Client: The target is endoribonuclease YbeY from Candidatus Amesbacteria: MINTVIINELGYKVDRDGLLAAVEETIRSKGVKERTEIVISLVDEAEMKKLHKQYMETDETTDVLSFPLEFDRVYPDGITRLGDIAVCVPVAERQARENGRSIQEEINFLVRHGAMHLLGVHHE

The starting binder is a nanobody: QLQLVESGGGLVQAGGSMRLSCAASRNVGFYLMGWHRQAPGKQRELVAKIGVFSTVYADSVKGRFTISRDNTKNTVYLQMNSLKVEDTAVYYCAAKRYGEREAYWGQGTQVTVSS

In silico complex, binder last:
Amino acid sequence: MINTVIINELGYKVDRDGLLAAVEETIRSKGVKERTEIVISLVDEAEMKKLHKQYMETDETTDVLSFPLEFDRVYPDGITRLGDIAVCVPVAERQARENGRSIQEEINFLVRHGAMHLLGVHHE
Amino acid sequence: QLQLVESGGGLVQAGGSMRLSCAASRNVGFYLMGWHRQAPGKQRELVAKIGVFSTVYADSVKGRFTISRDNTKNTVYLQMNSLKVEDTAVYYCAAKRYGEREAYWGQGTQVTVSS
């Protein structure tokens, strides 16, 4: 079972079922079979710049950031919480225009990218 | 080097409430923060963690415990309500900076729930 939590406090127009499908496809593509949870927050440029500065020590605005939630870099039995993803919707809107695709397609692409990054967390 | 100091533990009757605090020696806004616990004879287990947007709770404490943070005080809290004898453990604060491999751990604070 894959639980995707979407935080959209600014009220961006987004196809939630599309986001859920994009996450599920990504998680399944990596053979993850245990119960998982992922959190996605849709943010503006100001919030993304703040997050980038606070967590990455640069003050750039970017399209997507991911924040792993594992202390020991292994998945515990039960629910595996992969982490938090921030998607900057204004950046995604600009990239959609540049890439010739819909805003929803671009957001889905960024969510897949963020999920792949979380799944790539090294296990030792 | 980040140092974590837990406080607020002690003895409490079942059904009661208690709040643990974890004071950090520096700004922890860059960190995944969490609480773990270790009961006698058991392995240390996750109790709660708080990330950038999300909070995570062990099933055994969900609905009874609340993790929160106050970055202006460099402090993480664990509010524990409806305590059970099974909650008796040493509670450890943990912090892991995003991008680093190893977590920092406090020395722990004892919580004892009497029936």

Where do they meet?

Consultant: The binder's CDR2 lies against target strand residues, including S41, F67, D84 and A86. CDR1 meets the target's helical Q54 and Y55, while loop and framework residues gather around F71 on a target loop. Numbering is sequential along each chain, with no antibody scheme. All structures and binding effects here are predicted; none come from measurements. Each trial is compared with the parent, the best design so far.

Client: Would Y98N bind the target better or worse than the parent?

Consultant: Worse, by prediction. In CDR3, Y98 rests against target Y55, F67 and P68, whereas the asparagine variant cannot be placed reliably. A small polar amide probably cannot cover that patch as a ring does.

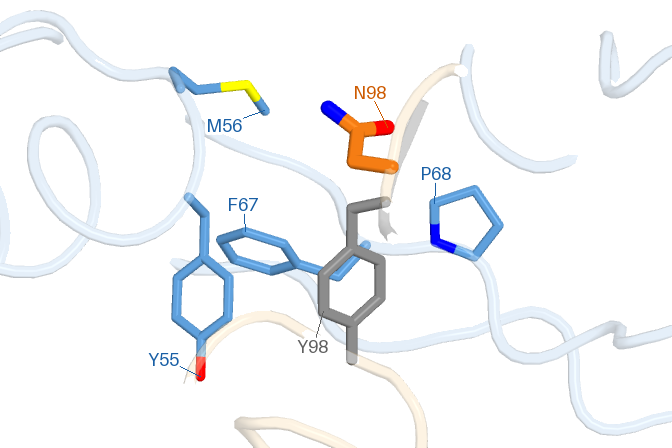
Y98N laid onto the parent's pose, with the old side chain gray, the new one orange, and target Y55, M56, F67 and P68 blue. The close-ups each come from a single predicted structure, whose polar contacts are dashed; the text follows the consensus of the predictions, so the two can differ.

Client: Characterise the binding outcome of R101K.

Consultant: Predicted binding is essentially unchanged, so the parent stays. This CDR3 arginine lies near the target's similarly positive R73, and lysine makes no lasting contact. Any repulsion relieved seems unimportant.

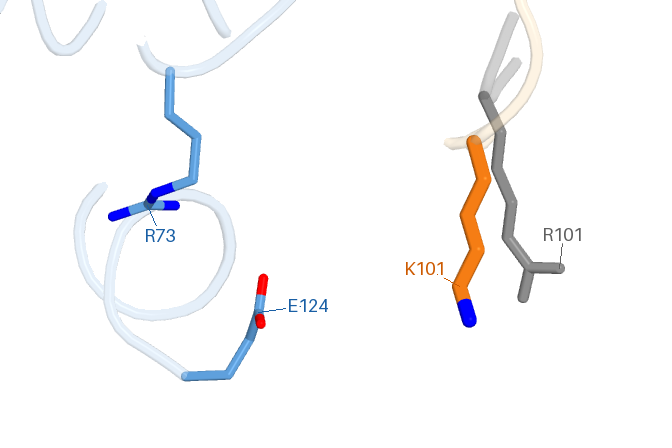
R101K with target R73 and E124.

Client: Rate G29P+L32Y as a modification.

Consultant: Beneficial, the predictions say, and it becomes the parent. In CDR1, G29 only grazes target Q54 and Y55, while proline packs against E57. Y32 keeps leucine's contacts with target L69 and F71 but loses E70. The pose shifts: binder Y31 now meets target Y55 and F67 and hydrogen-bonds to the P68 backbone, although binder F30 and K49 give up contacts. Proline may stiffen the loop usefully, but this trial cannot apportion credit.

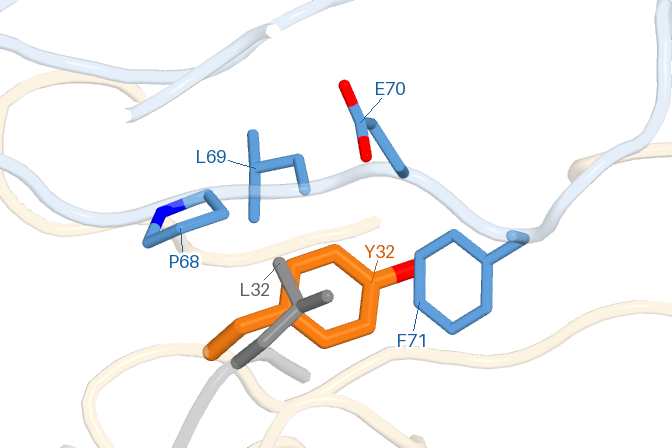
L32Y with target P68, L69, E70 and F71.

Client: Is V52F predicted to strengthen or weaken binding?

Consultant: It is predicted to weaken it greatly. In CDR2, V52 fits against target Y55, F67 and D84, with its backbone hydrogen-bonded to D84. Phenylalanine yields no trustworthy pose, suggesting that this spot is too tight for a ring.

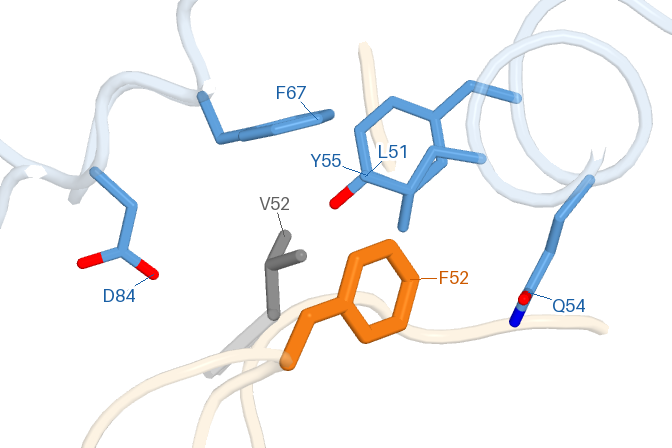
V52F with target L51, Q54, Y55, F67 and D84.

Client: Does F53R push affinity up or down?

Consultant: Far down, as computed. The binder's F53 lies across target I7, S41, L51, D84 and A86, and no convincing arrangement emerges with arginine. Although it could in principle pair with D84, its charge probably suits the largely nonpolar surroundings poorly.

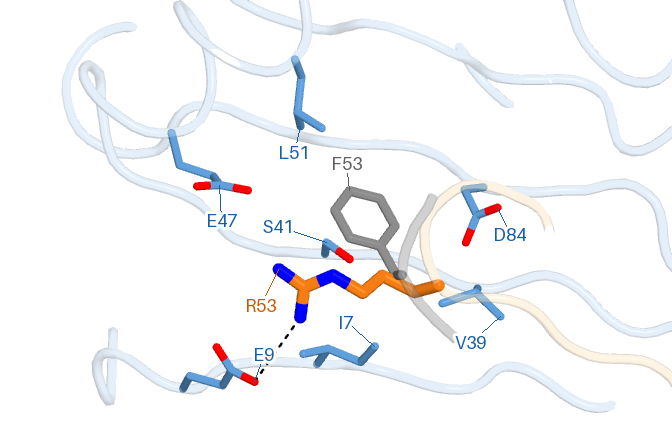
F53R with target residues including I7, S41, L51 and D84.

Client: What's the likely effect of P29T?

Consultant: A large predicted loss in binding. The parent's P29 touches target E57, while the threonine variant has no dependable pose. Threonine lacks the ring that restrains proline's backbone, so CDR1 may hold its shape less well.

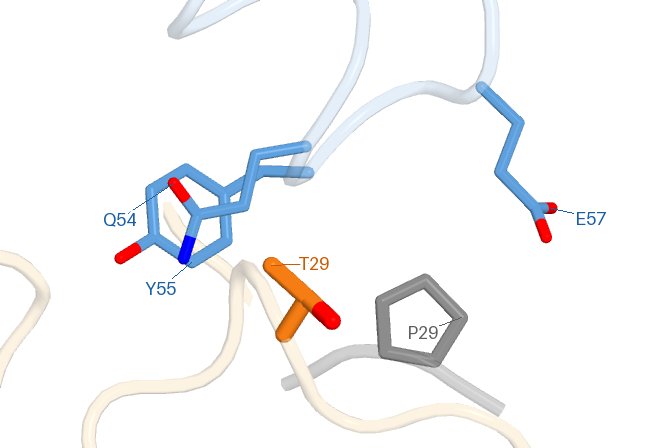
P29T laid onto the parent's pose, with target Q54, Y55 and E57.

Client: Would V28R bind better or worse than the parent?

Consultant: Better, by prediction, and it is carried forward. Neither side chain makes a steady target contact from this CDR1 position in this trial, so direct contacts do not explain the gain. Elsewhere, binder H36 hydrogen-bonds to target D72, the binder's F53 backbone bonds to target D84, and binder N71 meets target Q54. The effect may be indirect.

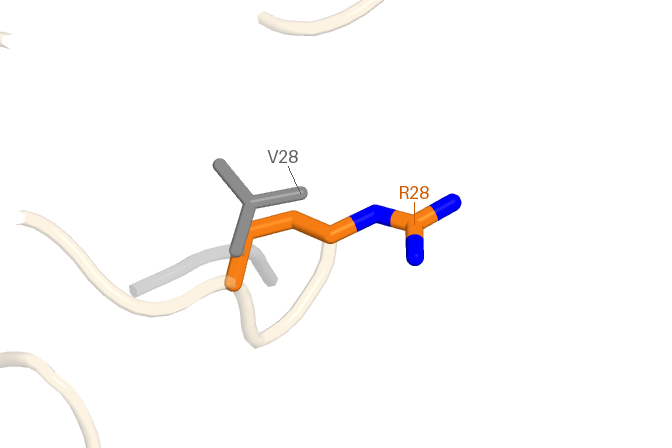
V28R, with no target residue close enough to draw.

Client: How would you characterise R101E?

Consultant: Computed binding is about the same, and the parent keeps arginine. Neither residue holds on to the target, which may be why even reversing the charge matters little.

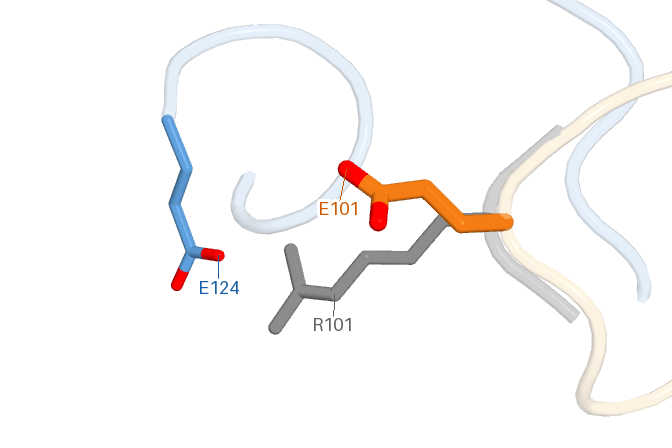
R101E with target E124.

Client: How do you rate P29G?

Consultant: Harmful, according to the predictions. Restoring glycine trades packing on target E57 for a light brush with Q54 and Y55. Binder R97 loses its salt bridge to target E57, and binder N71 leaves target Q54. This isolates proline as a useful part of the earlier pair, perhaps because glycine leaves the loop too flexible.

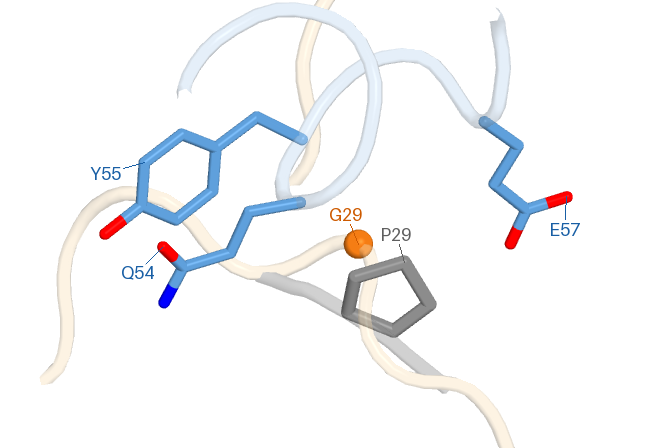
P29G with target Q54, Y55 and E57.

Client: Should F53V+V56Q strengthen or weaken binding?

Consultant: It is predicted to weaken it sharply. In CDR2, V53 touches target I7, V39 and D84, but loses S41, A86 and the backbone bond to D84. Q56 keeps valine's packing on target R81 and adds a hydrogen bond, while binder R97's bridge to target E57 disappears. Losing the ring is a plausible cause, though the replacements are not separated.

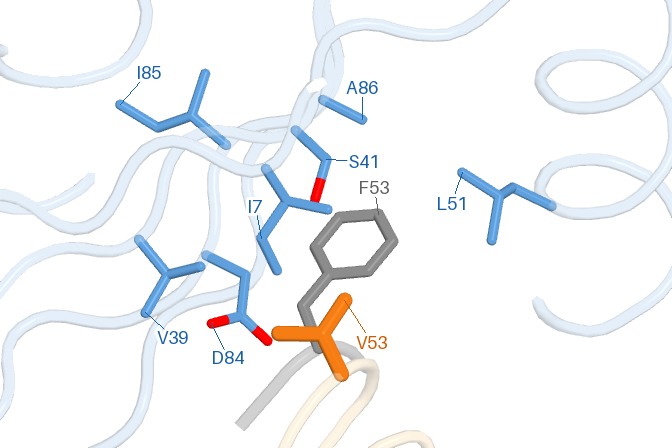
F53V with target residues including I7, V39, S41, D84 and A86.

Client: I'd welcome your opinion on whether P29R+Y31V moves affinity up or down.

Consultant: Down, as modelled. R29 forms a salt bridge with target E57 and reaches Q54 and Y55 too. However, V31 retains only target F67, giving up tyrosine's packing on Y55 and P68 and its bond to the P68 backbone. The new charge pair apparently cannot make up for losing proline, tyrosine or both.

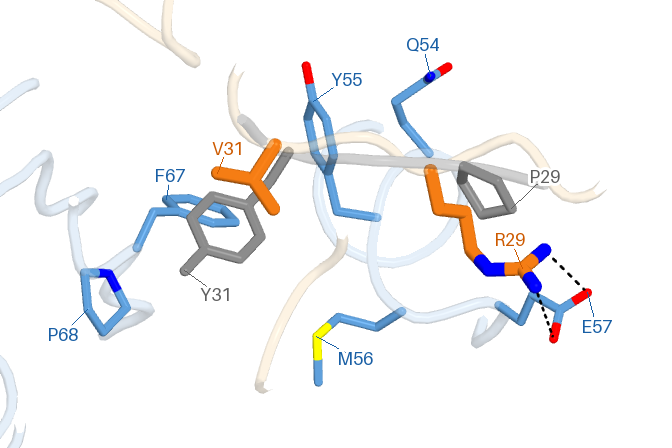
P29R+Y31V with target Q54, Y55, M56, E57, F67 and P68.

Client: What's the likely effect of K96T?

Consultant: A large loss in computed binding. In CDR3, K96 lies against target F71, whereas threonine makes no stable contact. Binder Y32 gains hydrogen bonds to the target backbone at F67 and D84, but binder R97 and Y98 lose target E57 and F67, respectively. Threonine is probably too short to stand in for lysine's hydrocarbon stem.

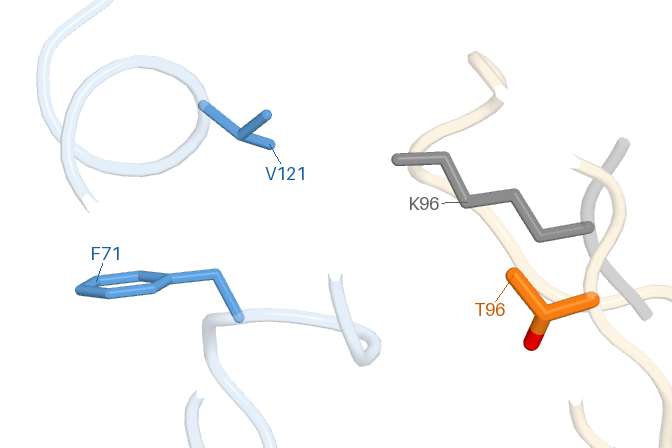
K96T with target F71 and V121.

Client: Would Y32L bind better or worse than the parent?

Consultant: Better, in the predictions, making it the new parent. Leucine keeps target L69 and F71 and regains E70. Binder H36 swaps its bond to target D72 for packing on F71, and binder K49 recovers both F71 and its bond to the L69 backbone. The smaller residue seems to let its neighbours close around this target loop, so the earlier pair may owe its gain to proline alone.

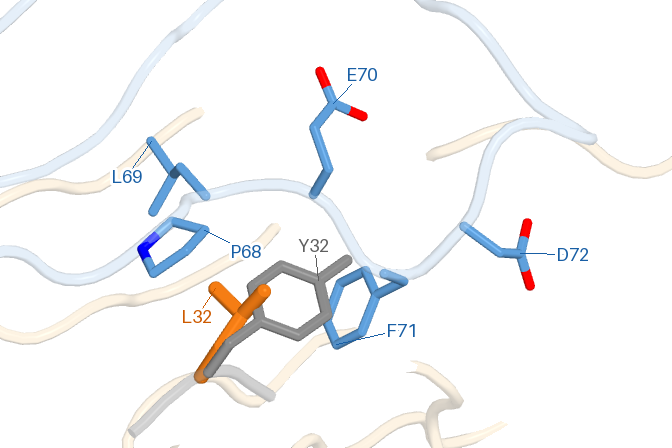
Y32L with target P68, L69, E70, F71 and D72.

Client: Characterise R101E on this parent.

Consultant: Predicted binding is effectively unchanged, so the replacement is not kept. Arginine just skims target F71, and glutamate skims F71 and D72. The position appears peripheral.

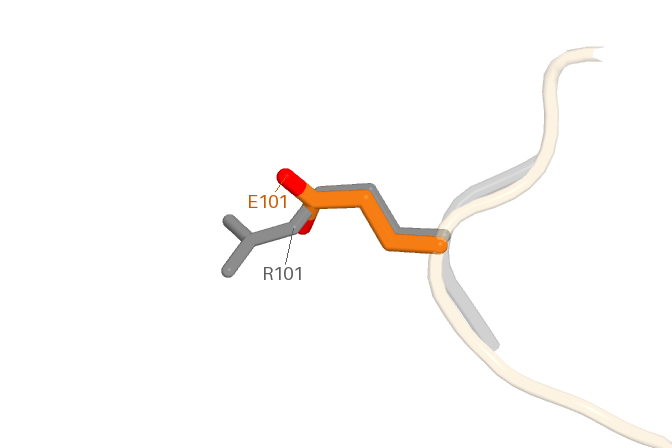
R101E, with no target residue near enough to show.

Client: Rate K96Y.

Consultant: Neutral, by prediction, and lysine stays. Tyrosine still packs against target F71 but lacks lysine's hydrogen bond to the E70 backbone. Binder K49 gains a salt bridge to target E70, while binder L32 and H36 lose packing on that loop and binder D59 approaches the like-charged target D77. Set beside threonine, this suggests that reaching F71 matters more than carrying a charge.

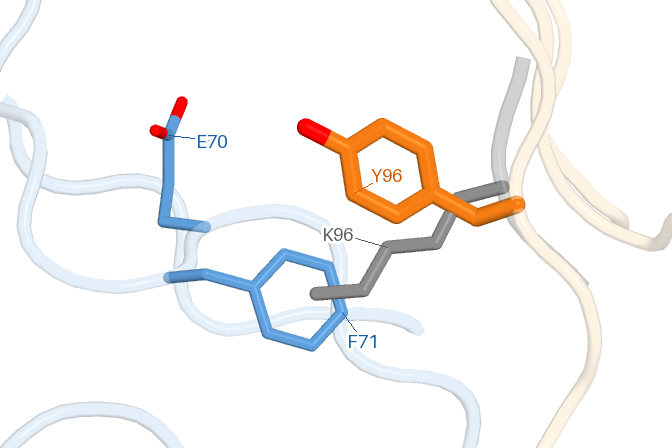
K96Y with target E70 and F71.

Client: Is P29L+G51K predicted to strengthen or weaken binding?

Consultant: It is predicted to weaken it severely. L29 touches target Q54 and E57, as proline does in this parent. In CDR2, G51 scarcely meets target L69 and D84, whereas lysine packs on L69 and forms a salt bridge with D84. Binder W105 also gains target F71, but binder V52 and S54 lose their hydrogen bonds to D84. Lysine may disrupt that network and leucine may loosen CDR1; either could be responsible.

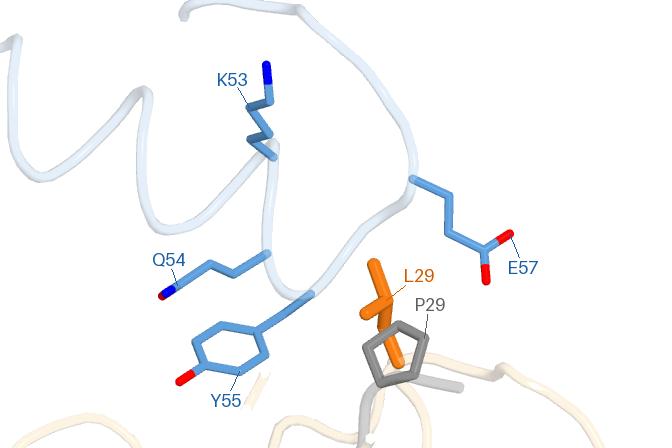
P29L with target K53, Q54, Y55 and E57.

Client: Does F53G send affinity up or down?

Consultant: Steeply down, as computed. Glycine keeps the backbone bond to target D84 but loses the packing on S41, D84 and A86. The backbone bonds from binder V52 and S54 to D84 also go. The ring probably both covers the target surface and positions its neighbours.

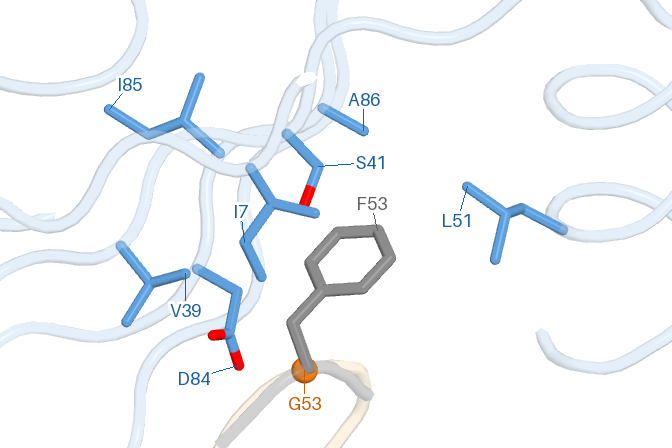
F53G with target residues including I7, S41, D84 and A86.

Client: What's the likely effect of Y31K+F53N?

Consultant: A large predicted loss, with no reliable placement of the binder. In the parent, Y31 covers target Y55, F67 and P68, and F53 covers S41, D84 and A86. Charged or polar substitutes presumably serve these patches poorly, though their separate costs are unknown.

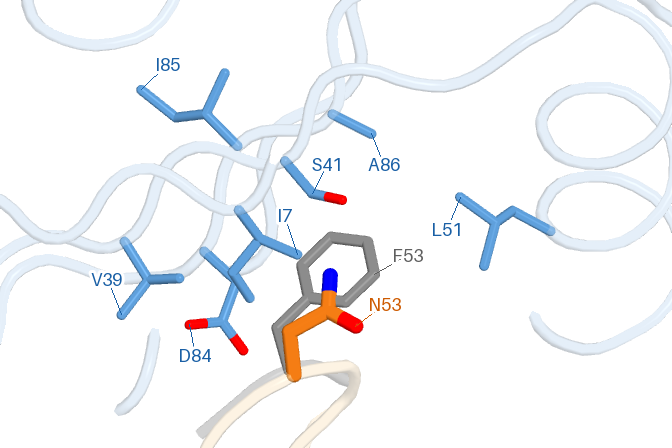
F53N laid onto the parent's pose, with target residues including I7, S41, D84 and A86.

Client: Which design comes out best overall?

Consultant: The starting nanobody with V28R+G29P, its leucine at position 32 restored: QLQLVESGGGLVQAGGSMRLSCAASRNRPFYLMGWHRQAPGKQRELVAKIGVFSTVYADSVKGRFTISRDNTKNTVYLQMNSLKVEDTAVYYCAAKRYGEREAYWGQGTQVTVSS

Its predicted binding is far better than the start's, with moderate confidence in the interface. In this final model, binder R28 forms a salt bridge with target E57, a contact not seen when the replacement first appears.

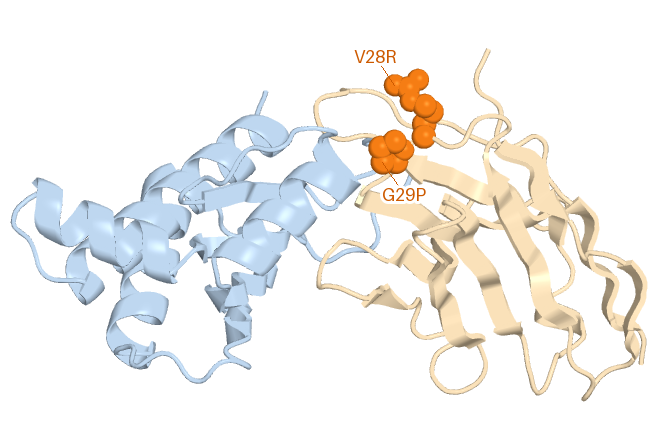
The whole final complex, with the target pale blue, the binder pale orange and the side chains from V28R+G29P as orange spheres.

Client: What does this target want from a binder?

Consultant: The predictions favor a CDR2 with compact V52 against target Y55 and F67, aromatic F53 over target S41 and A86, and hydrogen bonds from binder positions 52 to 54 to target D84. In CDR1, they favor arginine at 28 and proline at 29 near target E57. The binder's Y31 and Y98 supply rings around target F67, although Y31 is never replaced alone. Around target F71, they prefer leucine to tyrosine at binder position 32, and a side chain with reach at 96, such as lysine or tyrosine. Binder position 101 tolerates either charge.

They argue against a bulky ring at 52, removing the ring at 53 or 98, a short side chain at 96, and giving up proline at 29. Variants that gain a salt bridge while sacrificing established packing or hydrogen bonds are also predicted to bind worse.